# Side-chain swaps in a minibinder against adenylate kinase

The binder covers a broad surface of adenylate kinase from Bacteroidales, taking in a glycine-rich loop, a patch of aliphatic side chains and several arginines. The starting design is a 65-residue minibinder with three helices.

Target sequence: MLNIILFGAPGAGKGTQSKELVKKYELAYISTGDILRKEMAEETALGLKAKDVINRGELLSDDLIIEIIEKAVEQAGEKGILFDGFPRTVAQAESLEKLLEHHSRHLSLVLSLEVPREELVERMLKRAKIEGRADDTEEVIQNRFREYEAKTKPVADFYEKQGVLHSVVGTGAVEEVFQRLTSEIDKVKQ

Starting binder: QDYKDVDEALKIIIEAIDEAEKKNEEVDYDDVFEASLKKLRKYEKKGKNPKLFKILENLLPIFFQ

In silico complex, binder last:
């Protein structure tokens, strides 16, 4: 049973690769945003709890994020899981480990899509021009990458110490990147 | 409890996601944030709602982090 985390900086192609991985390995796709949107729209107990926090002008706590993830893991049943956008802190990573163990699962691997920063900046500037977002300067985009790297570094180090972090070159054609990702996944399945 | 502003922010974000997906195969935070701001400015014609802007700012990252 595969339980996979996919990391990638903005513009690395994480969304495209996630869709193809979910299809190939028949995974449940777990995104905190997707689940939260559904819970709030349906006004479930969890959704109303989240609405209360947001209505007060606050950010969701790690505890509430873990509740969201646990509900999704329960709903995944016997399927493997791809986690997207979670965990984002070491505390969340530690909670995820306990949560998976409670459900008789373990983390199979963490995939990190690596693209040189210069290439990411080029991709984001090109996209901004096509979409008419004149306010996106190189400085704004560089700052987003600095923030991303600062947030993800501690989490990546956490998983690297456990020996489950697999860096994958994210440059080249979409199919070439996909083959690199599946190669790493298929090694762990063995 | 009155969730009118949260519900409106959700509607704005969902519509912005839908529009961005029609334009791009891969949609990210910046795509949706800019589309959301464009929609929010329509509400400013009728009067300002700074609470709605703050809620949108806090809510949007959840969908893309």
């Amino acid at each position: 049973m595969l339980n996979i985390i996919l990391f990638g900086a903005p513009g690395a192609g994480k969304g495209t690769q996630s869709k193809e991985l979910v299809k190939k390995y028949e995974l449940a796709y777990i995104s905190t945003g997707d689940i939260l949107r559904k819970e709030m729209a349906e006004e479930t107990a969890l959704g109303l709890k989240a609405k209360d926090v947001i209505n007060r002008g606050e950010l969701l706590s790690d505890d509430l994020i873990i509740e969201i993830i646990e509900k999704a893991v329960e709903q995944a049943g016997e399927k493997g899981i791809l986690f997207d956008g979670f965990p984002r802190t070491v505390a969340q990573a530690e909670s995820l480990e306990k949560l998976l163990e409670h459900h008789s699962r373990h983390l199979s691997l963490v995939l990190s899509l690596e693209v040189p920063r210069e290439e990411l900046v080029e991709r984001m500037l090109k996209r901004a021009k096509i979409e008419g977002r004149a306010d996106d300067t190189e400085e704004v985009i560089q700052n987003r990458f600095r923030e991303y790297e600062a947030k993800t570094k501690p989490v990546a180090d956490f998983y690297e110490k456990q020996g489950v972090l697999h860096s994958v070159v994210g440059t080249g054609a979409v199919e070439e990147v996909f083959q690199r990702l599946t190669s790493e996944i298929d090694k762990v399945k063995q | 409890q009155d969730y009118k502003d949260v519900d409106e922010a959700l509607k704005i974000i969902i519509e912005a996601i839908d529009e961005a997906e029609k334009k791009n195969e891969e949609v990210d935070y910046d795509d949706v944030f800019e589309a959301s701001l464009k929609k929010l400015r329509k509400y400013e014609k009728k009067g300002k709602n700074p609470k709605l802007f703050k809620i949108l700012e806090n809510l949007l990252p959840i969908f893309f982090q």

Every structure and every change in binding described here is predicted, not measured. Each step alters the parent sequence, meaning the best design so far, and all swaps are in the binder.

## Step 1: D28→E

Loop residue D28 forms a salt bridge with target R127. Introducing D28→E is predicted to leave binding essentially intact, so the parent stays. The longer side chain trades that bridge for contact with target P10 and a hydrogen bond to the target's G11 backbone, perhaps an even exchange.

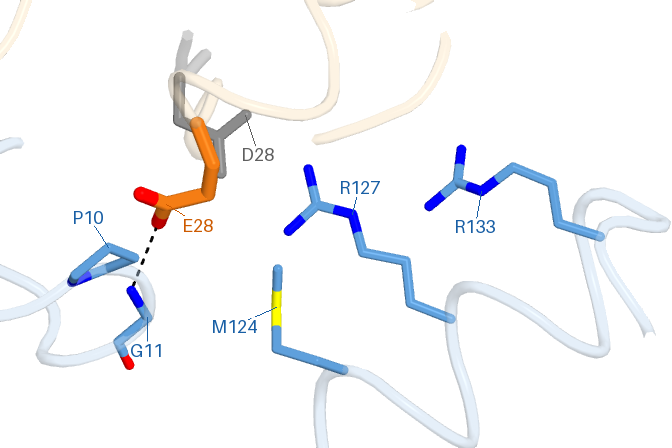
D28→E beside target P10, G11, M124, R127 and R133, with the old side chain gray, the new one orange and target residues blue. Each close-up shows one of several predicted models, with close polar atoms joined by dashes; the description keeps to bonds found in a majority of the models.

## Step 2: E34→A

In helix 2, E34 rests against target R133, near the like-charged D135. According to the structural model, E34→A leaves binding about the same, and it is not kept. Alanine only grazes target R133 and D136, so lost packing may offset relieved repulsion.

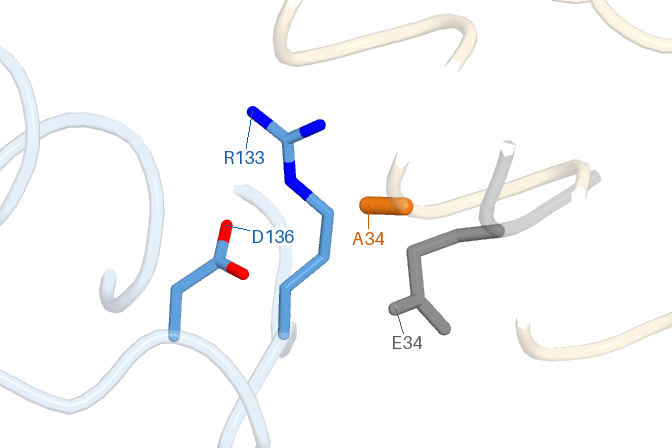
E34→A beside target R133 and D136.

## Step 3: Y3→V/N24→E/E34→D/F63→E

Near the N terminus, Y3 lies against target L48, K51 and D52. Loop residue N24 hydrogen-bonds to target E131, E34 touches target R133, and F63 in helix 3 meets target G33 and R37. On this prediction, the four swaps would make binding far weaker, and the parent stays. No reliable bound structure emerges. Shrinking one aromatic contact and making another charged could both be costly, but neither is tested alone.

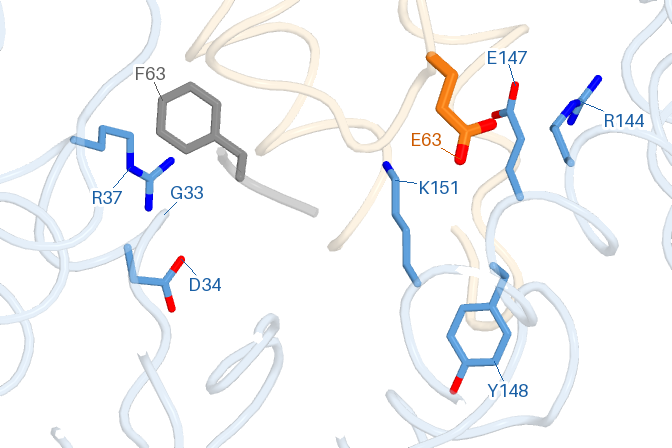
F63→E, with the variant laid onto the parent's pose, near target G33, D34, R37, R144 and Y148.

## Step 4: Q1→T

The terminal Q1 only brushes target D52. For the Q1→T variant, predicted binding persists about unchanged, and the parent stays. Threonine finds no lasting contact, suggesting that this position contributes little.

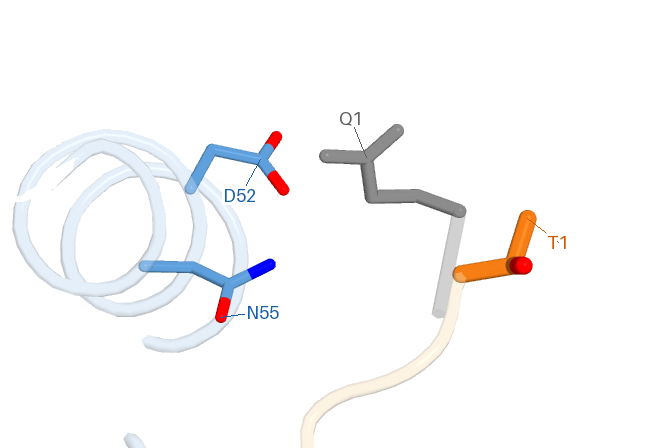
Q1→T beside target D52 and N55.

## Step 5: D31→N/A35→Y/F53→A/F63→M

In helix 2, D31 forms salt bridges with target R127 and R133 but sits near the acidic E131. Binder A35 and F53 make no lasting target contact, while F63 touches target G33 and R37. Introducing these swaps is predicted to raise binding, and the variant becomes the parent sequence.

N31 hydrogen-bonds to target R127, Y35 grazes target E131, and A53 remains out of contact. M63 keeps both of phenylalanine's partners and adds target L36. A flexible methionine may fit this helix better, and a neutral amide may avoid repulsion from target E131, but no single swap can take the credit.

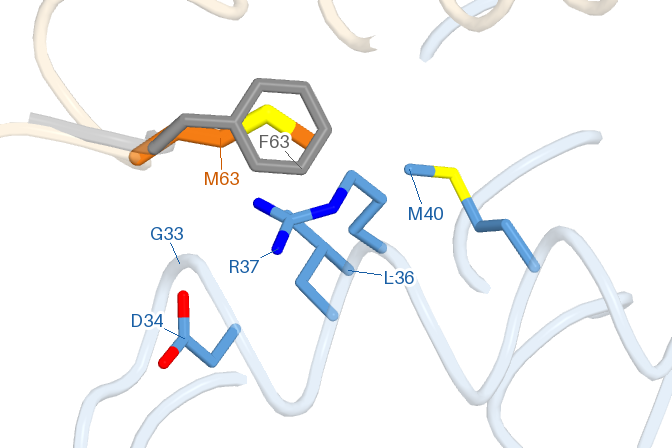
F63→M beside target G33, D34, L36, R37 and M40.

## Step 6: K38→R

K38 in helix 2 forms a salt bridge with target E131. According to the structural model, K38→R leaves binding largely unaffected, and it is not kept. Arginine instead lies against target R133, where added packing may balance the less favorable charge pairing.

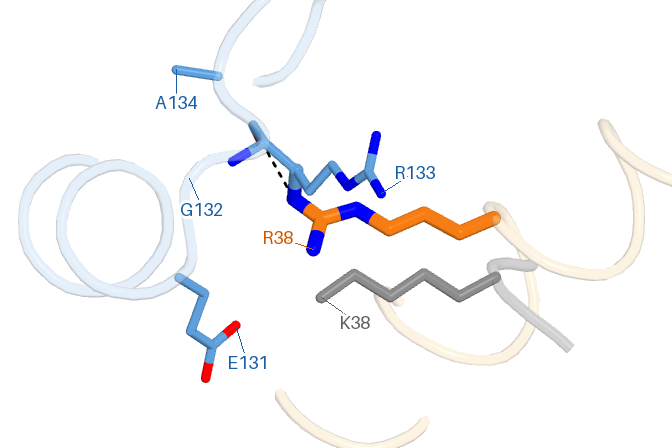
K38→R beside target E131, G132, R133 and A134.

## Step 7: E34→F

In this parent, E34 forms a salt bridge with target R133 while lying close to the like-charged E131. On this prediction, E34→F would make binding stronger, and it is carried forward. The ring rests against both target residues, and binder Y29 gains contact with target R144. Aromatic rings pair well with arginine. Since alanine brings no gain in the earlier parent, the ring probably matters more than removing the charge.

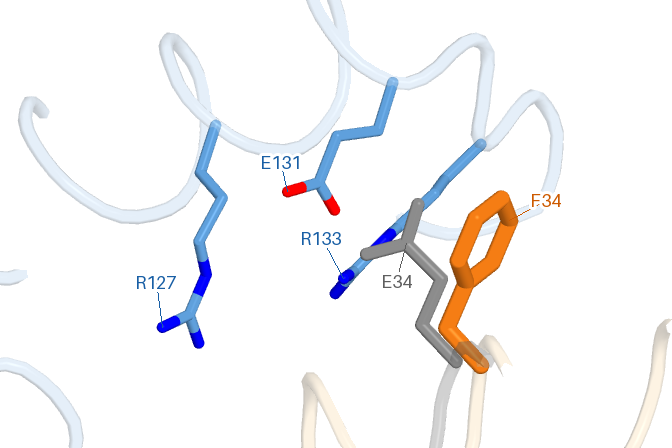
E34→F beside target R127, E131 and R133.

## Step 8: E25→L

Loop residue E25 also sits near target E131. For the E25→L variant, predicted binding improves, and the swap joins the parent sequence. Leucine only skims target R127, E131 and R133, so relief of repulsion is a likelier reason than its own packing. Elsewhere, binder F64 gains contact with target R37.

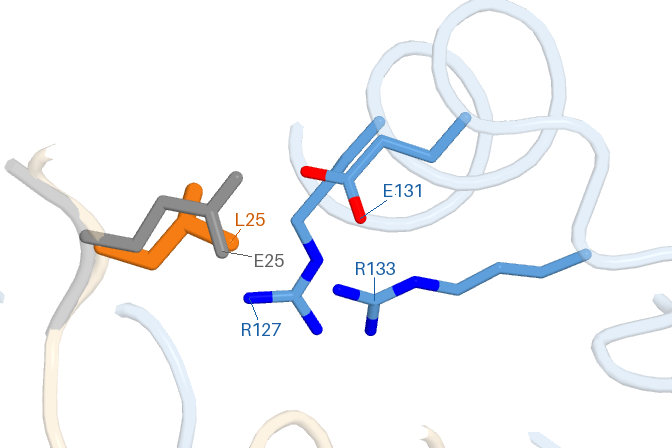
E25→L beside target R127, E131 and R133.

## Step 9: D28→E

D28 now has no lasting target contact. Introducing D28→E is predicted to lower binding sharply, and the parent stays. Glutamate gains a salt bridge with target R127, but binder N31 and Y35 lose their hydrogen bonds to target R133 and E131, and F64 leaves target R37. The new bridge may come at its neighbors' expense. Comparison with step 1 shows that a swap's effect depends on the surrounding sequence.

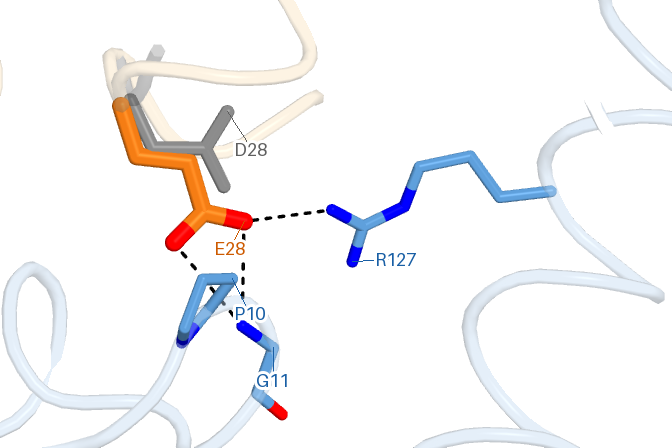
D28→E beside target P10, G11 and R127.

## Step 10: L10→F/K51→Y/P61→E/Q65→M

L10 in helix 1 touches target M40. In helix 3, binder K51 hydrogen-bonds to target N55, and the P61 backbone to target R88. The terminal Q65 hydrogen-bonds to target K14 and touches G85. According to the structural model, these swaps greatly decrease binding, and they are dropped.

F10 adds target R37 and A41, Y51 shifts to the backbone of target R56 and G57, and E61 pairs with target K151. However, M65 loses the bond to target K14, and binder E26 loses contact with target G13 and the T16 backbone. These losses around the glycine-rich loop may outweigh the gains.

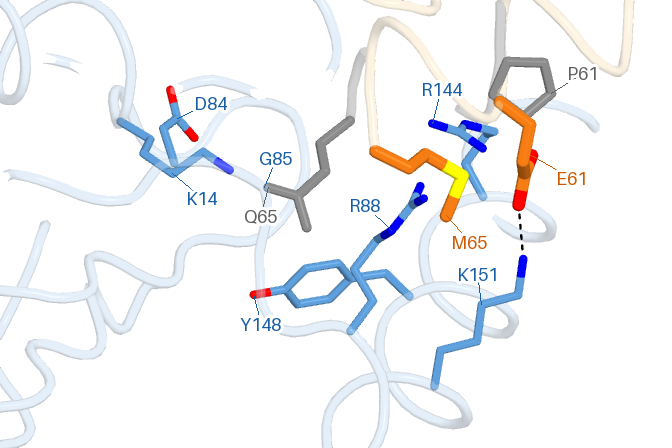
Q65→M and P61→E near target K14, G85, R88, R144 and K151.

## Step 11: Y3→H

Y3 lies across target L48, K51, D52 and N55, hydrogen-bonding to D52. On this prediction, Y3→H would make binding weaker, so tyrosine stays. Histidine keeps the hydrogen bond but loses packing against target L48 and D52, suggesting that the larger ring's coverage matters.

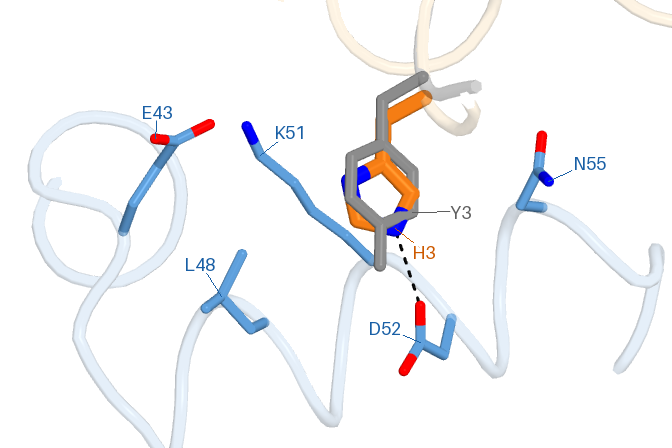
Y3→H beside target E43, L48, K51, D52 and N55.

## Step 12: N58→L

N58 in helix 3 hydrogen-bonds to the backbone of target G57 and touches target L59. For the N58→L variant, modelled binding persists about unchanged, and the parent stays. Leucine contacts target I54, G57, E58 and L59, so wider packing apparently compensates for the lost hydrogen bond.

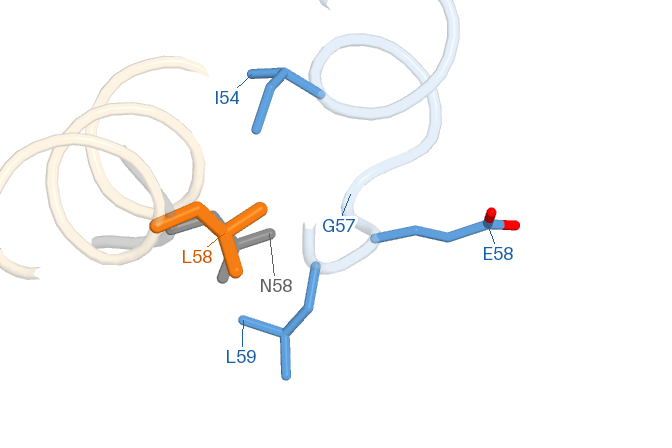
N58→L beside target I54, G57, E58 and L59.

## Step 13: L25→W/F34→Q/Y35→N/I62→M

L25 skims the region around target E131, F34 rests on target R133, Y35 hydrogen-bonds to target E131, and I62 in helix 3 touches target L60. Introducing these swaps is expected to lower binding greatly, and none is kept.

W25 meets target E131, Q34 still touches target R133, and M62 reaches target L59 and L60. N35 loses contact, and binder E26 and N31 each lose a hydrogen bond. Removing both rings from this part of helix 2 is one plausible cause, though the effects cannot be separated.

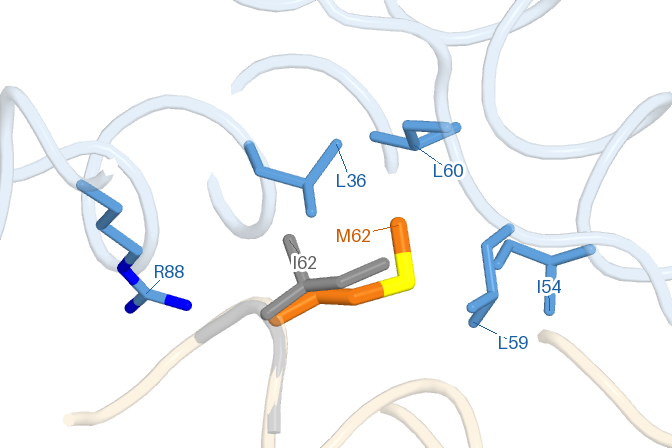
I62→M beside target L36, I54, L59, L60 and R88.

## Step 14: I17→V

I17 in helix 1 leans on target R37. According to the structural model, I17→V leaves binding about the same, and the parent stays. Valine scarcely reaches that arginine, but binder L10 gains contact with target R37 and A41, possibly compensating.

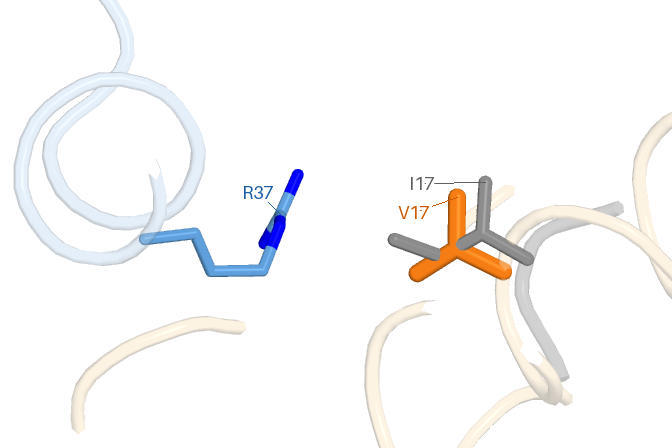
I17→V beside target R37.

## Step 15: I17→V/E26→D/F34→T/Q65→M

I17 touches target R37, loop residue E26 meets target G13 and hydrogen-bonds to T16, F34 rests on target R133, and Q65 bonds to target K14. On this prediction, the combination would make binding weaker, and it is dropped.

The shorter D26 only grazes target G15 and T16, T34 still touches target R133, and M65 trades target K14 for a backbone-mediated bond to R88. Because I17→V alone changes little, the cost probably lies among the other three swaps.

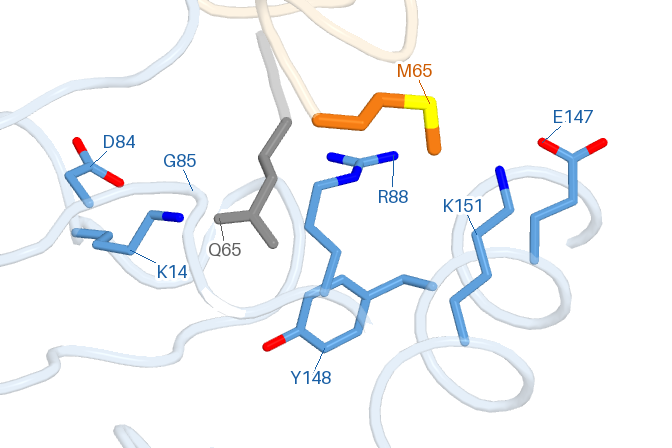
Q65→M near target K14, D84, G85, R88 and Y148.

## The resulting design

The best design is the parent sequence from step 8, carrying E25→L/D31→N/E34→F/A35→Y/F53→A/F63→M. It is predicted to bind far better than the start, with a confidently modelled interface.

Final binder: QDYKDVDEALKIIIEAIDEAEKKNLEVDYDNVFFYSLKKLRKYEKKGKNPKLAKILENLLPIMFQ

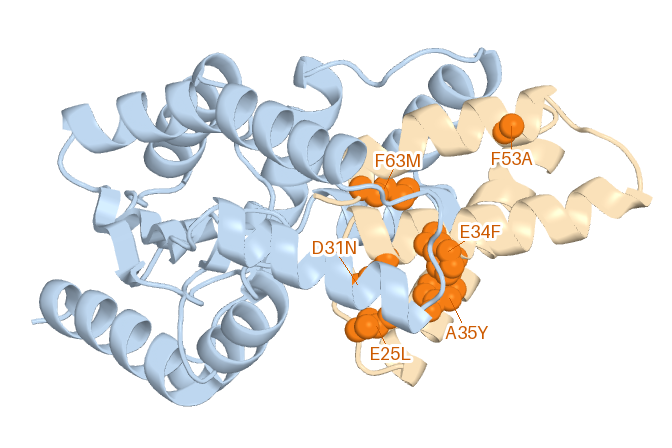
The final complex, with the target pale blue, the binder pale orange and side chains that differ from the start as orange spheres.

## What this target wants from a binder

Around target R127, E131 and R133, the predictions favor neutral side chains over acids: leucine at binder position 25 and an aromatic ring at 34. N31 and Y35 supply hydrogen bonds there, and M63 fits against target G33, L36 and R37, although these three are supported only as part of a group.

Elsewhere, the predictions favor tyrosine at position 3, and the best design retains aliphatic V6, L10, I55, L59 and I62 against target M40, I54 and L60. Binder D7 and D30 keep salt bridges to target K51 and R144. Polar E26 and Q65 appear worth keeping for their bonds to target T16 and K14, though that evidence comes from combined swaps.

Positions 1, 17, 38 and 58 tolerate the single swaps tried. The predictions argue against shrinking Y3, lengthening D28 in the final sequence, or adding contacts at the cost of the hydrogen bonds around the glycine-rich loop and the arginines.